Mutating a minibinder against Similichlamydia putative low calcium response protein H

The surface covered by this 63-residue minibinder was a largely hydrophobic stretch of helices and connecting loops on putative low calcium response protein H from Similichlamydia. All structures and binding effects described here came from computation and would have to be confirmed by experiment.

Target sequence: MKTKEKKKKQSTKNQYSSFLGGEGIDAVTLEKFFQSASAQKTTNAPSLKELIGVIQTLPPLYESVDLSQEKVESIYALGYQAYEQGRYEDAIKHFRLAYMLDSRNDKYLFSLGLALEKNKDFFQATTAYQFWSSFHPESPFGHFRTGICFLEMEDIASAKSFFQESLSLSKVNNDFSPIYERTLLYISGLEG

Starting binder: SKKETARNFMVLLRLLTWFPKSRAEKVINIVGKNEKDKELLKEAFKLTIEGKYKEAFKTLEKI

Predicted structure:
């Protein structure tokens, strides 16, 4: 097994280095690729998905504390039970722990966002929803919830921006007609 | 653009406050392409923990 540690070190040192360090690639091809990557680095912002995806390249925390994924699901279930009972602070604690232990599971993240929103912790809810949206680029739901959270915080400019993103994504897919209609109402009310 | 870069890093740093500090720093060391960027990210992360989001954003614009 070419050790996960060696491949991981290659990945952490330079995410392009291990890709291009393969045998059989000539120097001209490598130089052209590095120049393209360098230009991209200096002129292009890294995407949110790329930045946050780094968290998912690390081993899940539940492994490092000798827990099973099933145990993480049990923690999530306790959070869900608390949420259904309206105990939102308890739900947040359980969902956050589940997500911290297994950051690859999107349902923990979205559930955490819902609990934070119910608990009126709107700023932290936007963090969860924006992260979720980065892995669901076709879905208007995270952007819609984010817009609502910014509206609750009276940040009208941010709310409009996220509602416009939700509108754009929901306009092109009939499965999202209800959220499209809801989003349009919010935008029209904010514009005048 | 520098504002787009700062926005994306800002969301990352806000999320990293939910993780143990050692894991957050490991992520920062991966996403920081050079020592200058890593130091800027660490400074912005500290400001984010302190709730000084405007100052954190200004720091991130230097990347």
């Amino acid at each position: 097994m070419k050790t996960k540690e060696k491949k991981k070190k290659q990945s952490t040192k330079n995410q392009y280095s291990s890709f291009l360090g393969g045998e059989g690639i000539d120097a001209v091809t490598l130089e052209k690729f590095f120049q393209s990557a360098s230009a991209q680095k200096t002129t292009n912002a890294p995407s949110l998905k790329e930045l946050i995806g780094v968290i998912q390249t690390l081993p899940p925390l539940y492994e490092s504390v000798d827990l099973s994924q099933e145990k993480v699901e049990s923690i999530y279930a306790l959070g869900y039970q608390a949420y259904e009972q309206g105990r939102y602070e308890d739900a947040i604690k359980h969902f956050r722990l589940a997500y911290m232990l297994d950051s690859r599971n999107d349902k923990y993240l979205f559930s955490l966002g819902l609990a934070l929103e119910k608990n009126k912790d709107f700023f932290q809810a936007t963090t969860a929803y924006q992260f979720w949206s980065s892995f669901h680029p076709e879905s208007p739901f995270g952007h819609f919830r984010t817009g609502i959270c910014f509206l609750e915080m009276e940040d009208i400019a941010s709310a409009k921006s996220f509602f416009q993103e939700s509108l754009s994504l929901s306009k092109v897919n009939n499965d999202f007609s209800p959220i499209y209609e809801r989003t349009l109402l919010y935008i029209s009310g904010l514009e005048g | 653009s520098k504002k787009e870069t700062a926005r994306n890093f800002m969301v990352l740093l806000r999320l990293l406050t939910w993780f143990p500090k050692s894991r957050a720093e490991k992520v920062i060391n991966i996403v920081g392409k050079n020592e200058k960027d890593k130091e800027l990210l660490k400074e912005a992360f500290k400001l984010t923990i302190e709730g000084k989001y405007k100052e954190a954003f200004k720091t991130l614009e230097k990347i």

The binder met the target mainly through its first two helices and the loop between them. Each design was made from the best one so far, the incumbent, and compared with it.

The first design, with leucine in place of Ile30, ranked about the same as the start. Either side chain on helix 2 rested against the target's Val54, suggesting that this hydrophobic contact tolerated different branching.

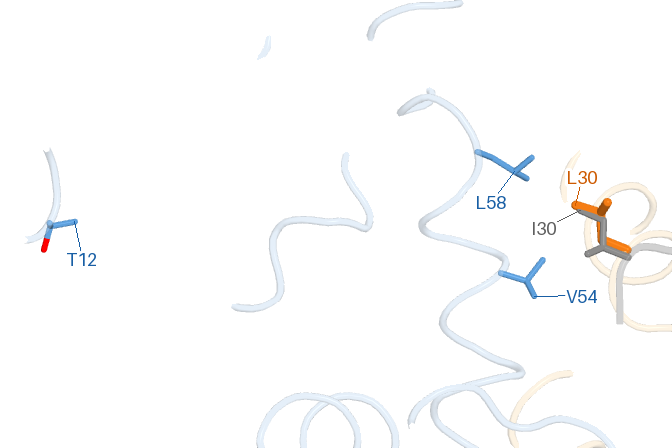
Leucine in place of Ile30 near target Val54 and Leu58, with the old side chain gray, the new one orange and target residues blue. Each close-up shows one of several predicted models, with close polar atoms joined by dashes; the text follows the consensus of the predictions, so the two can differ.

Methionine in place of Glu4, together with phenylalanine in place of Ile30, lowered predicted affinity. The ring kept target Val54 and added Phe34, but position 4 let go of Ala45, and contacts elsewhere with target Ile52, Thr127 and Phe123 disappeared. Neither mutation could be blamed alone.

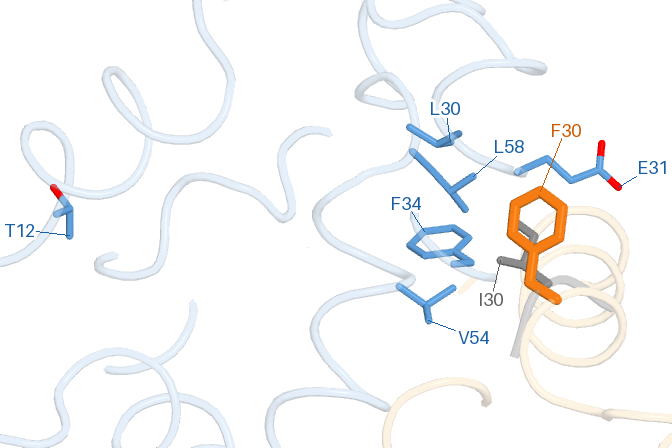
Phenylalanine in place of Ile30, near target Phe34, Val54 and Leu58.

Tyrosine in place of Phe9 and aspartate in place of Asn34 left the ranking essentially unchanged. Tyrosine preserved the aromatic packing against target Pro46 and Leu51, while loop position 34 had no lasting contact in either form.

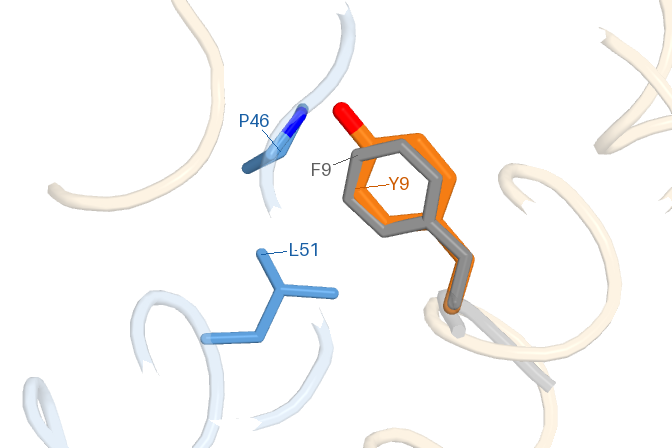
Tyrosine in place of Phe9, beside target Pro46 and Leu51.

With phenylalanine in place of Leu15, the design ranked worse. This helix 1 position kept target Phe131 but traded Ile55 for Leu109 and Thr127. The rigid ring may have fitted less comfortably than leucine, despite its new neighbours.

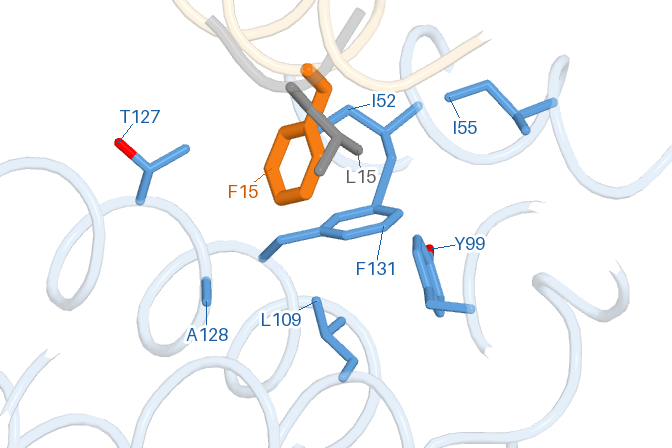
Phenylalanine in place of Leu15, among target Ile55, Leu109, Thr127 and Phe131.

Arginine in place of Lys26 made no appreciable difference to predicted affinity. Both lay against target Leu58 from helix 2, probably through the hydrocarbon stem that each carries beneath its charge.

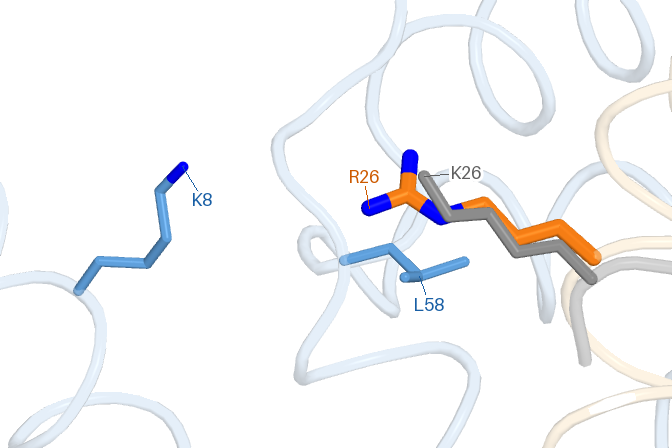
Arginine in place of Lys26, with target Lys8 and Leu58.

A design with tyrosine in place of Phe19 and serine in place of Asn29 ranked level with the incumbent. In the loop, Tyr19 kept target Ile55 and Met100 and formed a hydrogen bond to Ser103, but lost Tyr99, so gains and losses may have cancelled. Position 29 had no stable contact before or after.

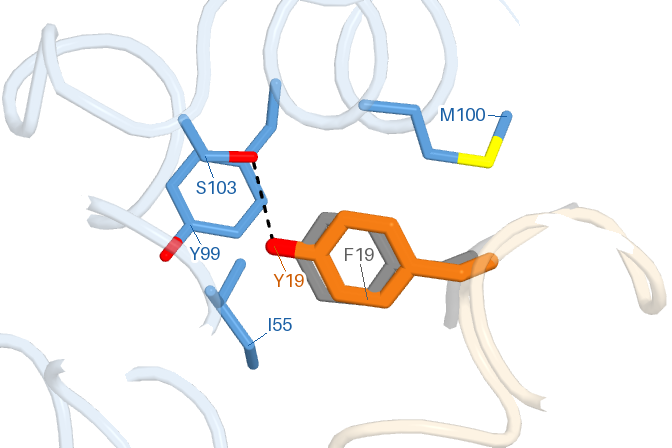
Tyrosine in place of Phe19 near target Ile55, Tyr99, Met100 and Ser103, with the old binder overlaid on the new pose.

Lysine in place of Arg23, with glutamine in place of Lys26, made binding less likely, by the model. Both helix 2 positions still touched target Leu58, and Lys23 retained the hydrogen bond to the backbone of Pro59, but it no longer reached Leu61. That loss was a plausible cause, although the mutations were not separated.

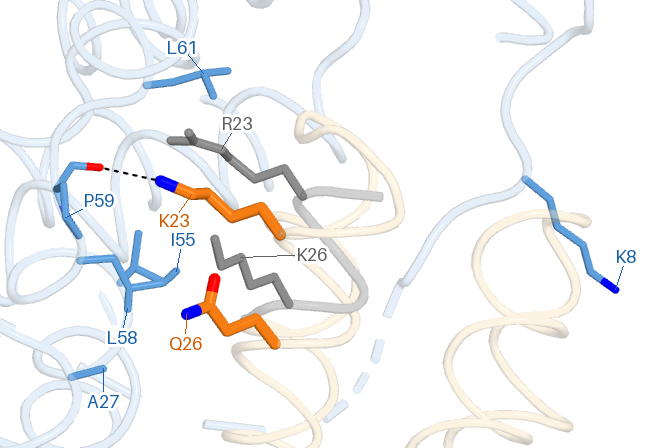
Lysine in place of Arg23 and glutamine in place of Lys26, near target Leu58, Pro59 and Leu61.

Alanine in place of Leu12 and leucine in place of Pro20 gave a far worse ranking. Leu12 had contacted target Leu51 and Ile52, and Pro20 had sat against Leu61 and Met100; now the binder could not be placed reliably. Lost hydrophobic bulk, a loop freed from proline's constraint, or both might have been responsible.

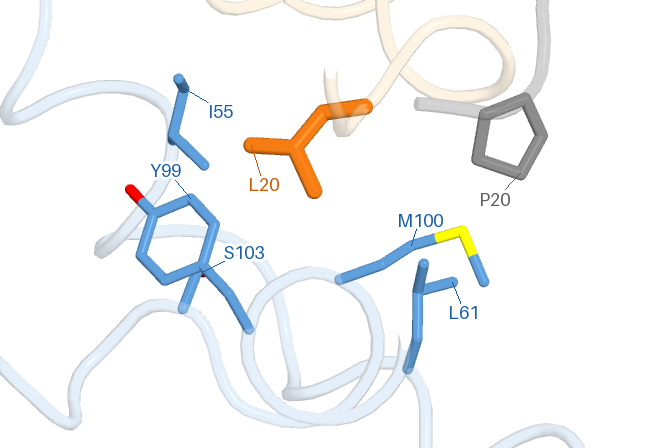
Leucine in place of Pro20 near target Leu61 and Met100, with the variant overlaid on the earlier pose.

Alanine in place of Arg23 sharply lowered predicted affinity. Arginine had stretched along target Leu58 and Leu61 and bonded to the backbone of Pro59. A methyl group presumably could not span that patch, and no trustworthy bound arrangement emerged.

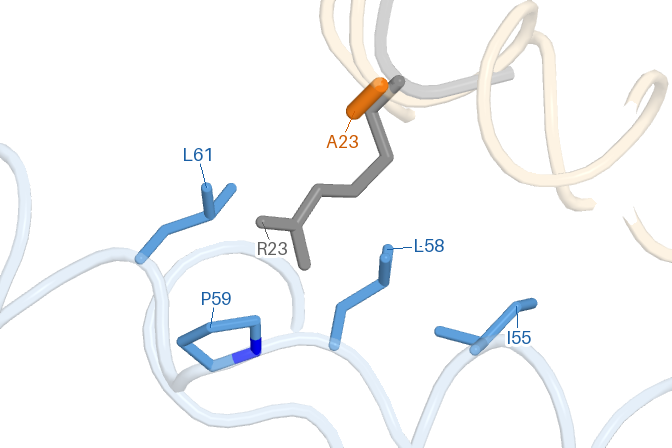
Alanine in place of Arg23, with target Leu58, Pro59 and Leu61.

With leucine in place of Val11, the design ranked far better and became the incumbent. Valine had touched only target Leu48, whereas leucine also reached Thr127, Gln130 and Phe131. The longer side chain apparently filled space between helix 1 and the target's helices. Subsequent designs started from this Leu11 binder.

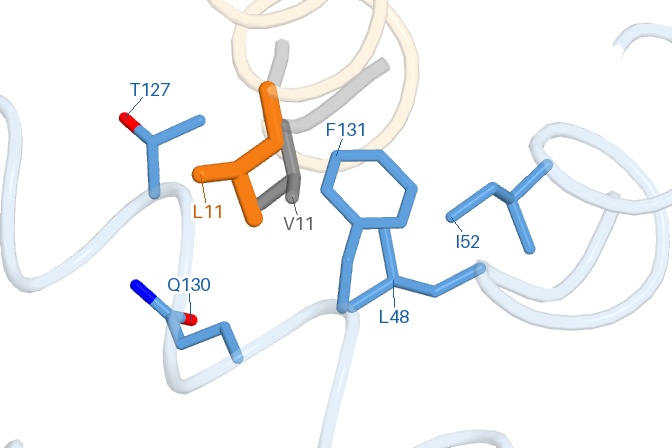
Leucine in place of Val11, among target Leu48, Thr127, Gln130 and Phe131.

Phenylalanine in place of Arg14 ranked on a par with the new incumbent. The ring on helix 1 kept the packing against target Phe123 but gave up hydrogen bonds to that residue's backbone, Thr126 and Thr127, and the binder shifted. Those bonds seemed to offer little net benefit, as often happens when water competes for them.

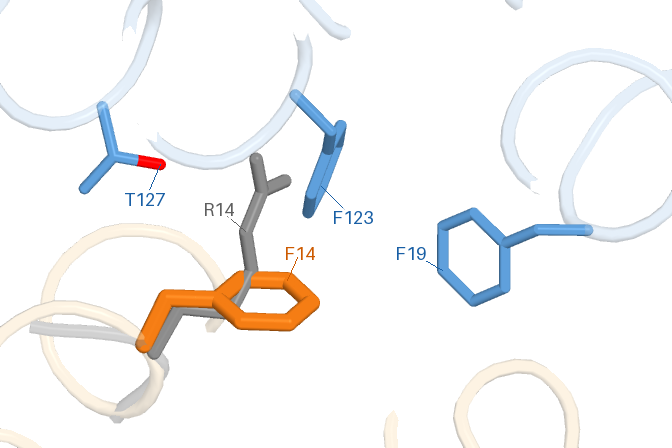
Phenylalanine in place of Arg14 near target Phe123 and Thr127, with the old binder overlaid on the new pose.

Tyrosine in place of Arg23 left predicted affinity about where it was. It lost the bond to target Pro59 but covered Leu58 and Leu61 and added Phe34. Read alongside lysine and alanine, this suggested that reaching both leucines mattered more than positive charge. The incumbent kept its arginine.

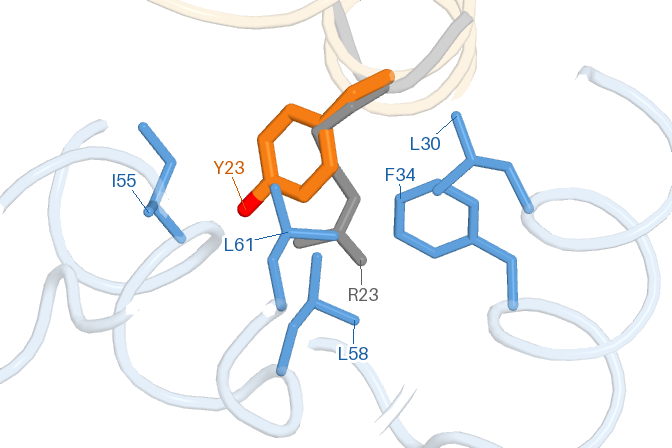
Tyrosine in place of Arg23 near target Phe34, Leu58 and Leu61, with the old binder overlaid on the new pose.

Lysine in place of Pro20 made the design far less likely to bind, by the model. Where proline had nestled against target Leu61 and Met100, lysine only grazed Met100, and the binder's Trp18 lost target Leu116. A flexible, charged residue probably suited neither the loop's shape nor this oily patch.

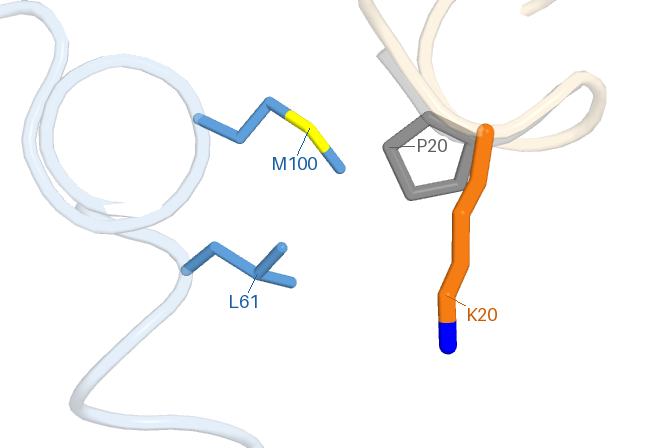
Lysine in place of Pro20, beside target Leu61 and Met100.

Combining leucine in place of Asn8 with isoleucine in place of Leu12 gave much lower predicted affinity. Leu8 added target Leu51 and Ile12 added Ile52, but the hydrogen bond from Asn8 to the backbone of target Pro46 vanished, as did nearby packing on Ala45 and Pro46. Asparagine may have pinned that target loop, though isoleucine's branching could also have contributed to the drop.

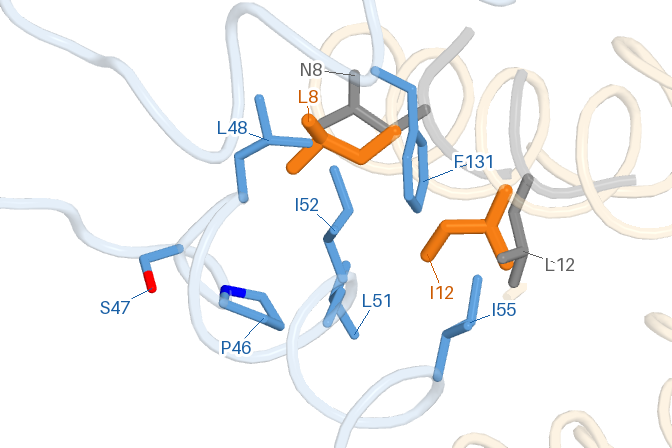
Leucine in place of Asn8 and isoleucine in place of Leu12, near target Pro46, Leu48, Leu51 and Ile52.

Glycine in place of Leu11 ranked worse. Without a side chain, the position lost target Leu48, Thr127 and Gln130 and scarcely brushed Phe131, consistent with a space that needed hydrophobic filling.

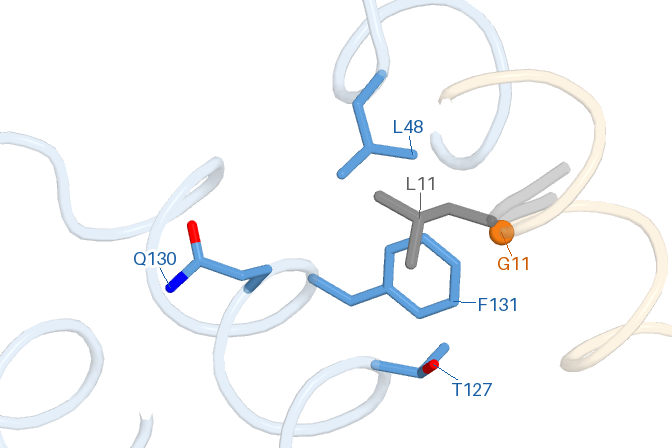
Glycine in place of Leu11, with target Leu48, Thr127, Gln130 and Phe131.

Tyrosine in place of Arg7 and glycine in place of Ala44 raised predicted affinity, and both were carried into a new incumbent. Arg7 had made no persistent contact, whereas Tyr7 lay against target Leu30, Phe33 and Gln130 and hydrogen-bonded to Gln130, a mixed surface suited to a ring with a polar tip. Position 44, in helix 3, engaged the target in neither form. Tyrosine was therefore the likelier contributor, but no design isolated it.

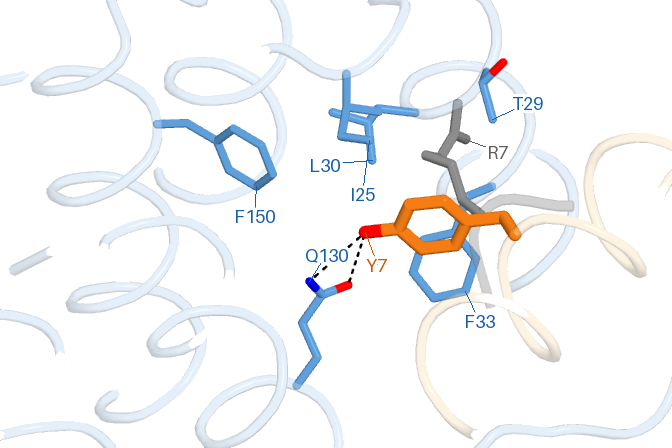
Tyrosine in place of Arg7, among target Leu30, Phe33 and Gln130.

Glutamate in place of Lys58 ranked about the same and was not kept. Neither residue on helix 4 held a contact with the target, which probably explained the indifference to reversing the charge.

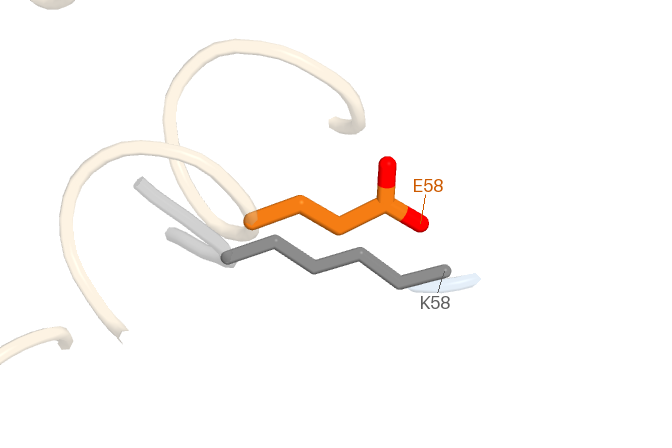
Glutamate in place of Lys58, with no target residue near enough to draw.

The best design overall carried tyrosine in place of Arg7, leucine in place of Val11 and glycine in place of Ala44. It ranked far better than the start, and its interface was predicted with confidence.

Final binder: SKKETAYNFMLLLRLLTWFPKSRAEKVINIVGKNEKDKELLKEGFKLTIEGKYKEAFKTLEKI

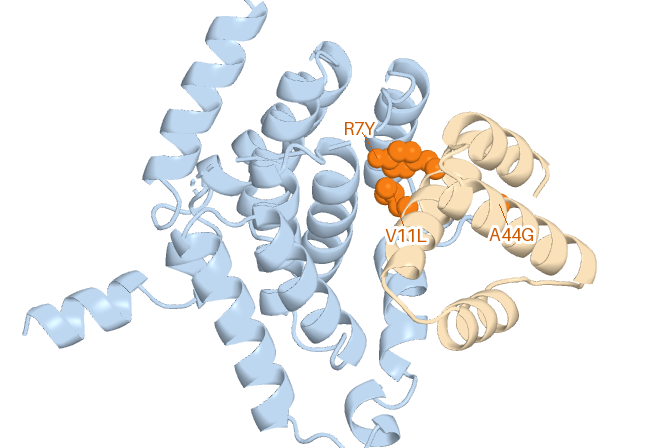
The final complex, with the target pale blue, the binder pale orange and side chains that differ from the start as orange spheres.

For this target, the predictions favored well-fitted hydrophobic side chains along helix 1. Leucine at binder position 11, bridging target Leu48 and Phe131, had the clearest support, and leucine also beat phenylalanine at 15. Tyrosine at 7, a backbone-bonding asparagine at 8 and leucine at 12 were favored only on the evidence of paired mutations. Trp18 was deeply engaged but never varied. Beyond that helix, the predictions accepted either phenylalanine or tyrosine at 19, and favored proline at 20 and a side chain at 23 able to cover target Leu58 and Leu61. Positions 9, 14, 26 and 30 tolerated some substitutions without gain. The changes to avoid, by the model, were stripping the side chain from 11 or 23, replacing Pro20, and assuming that extra contacts would always mean a better fit.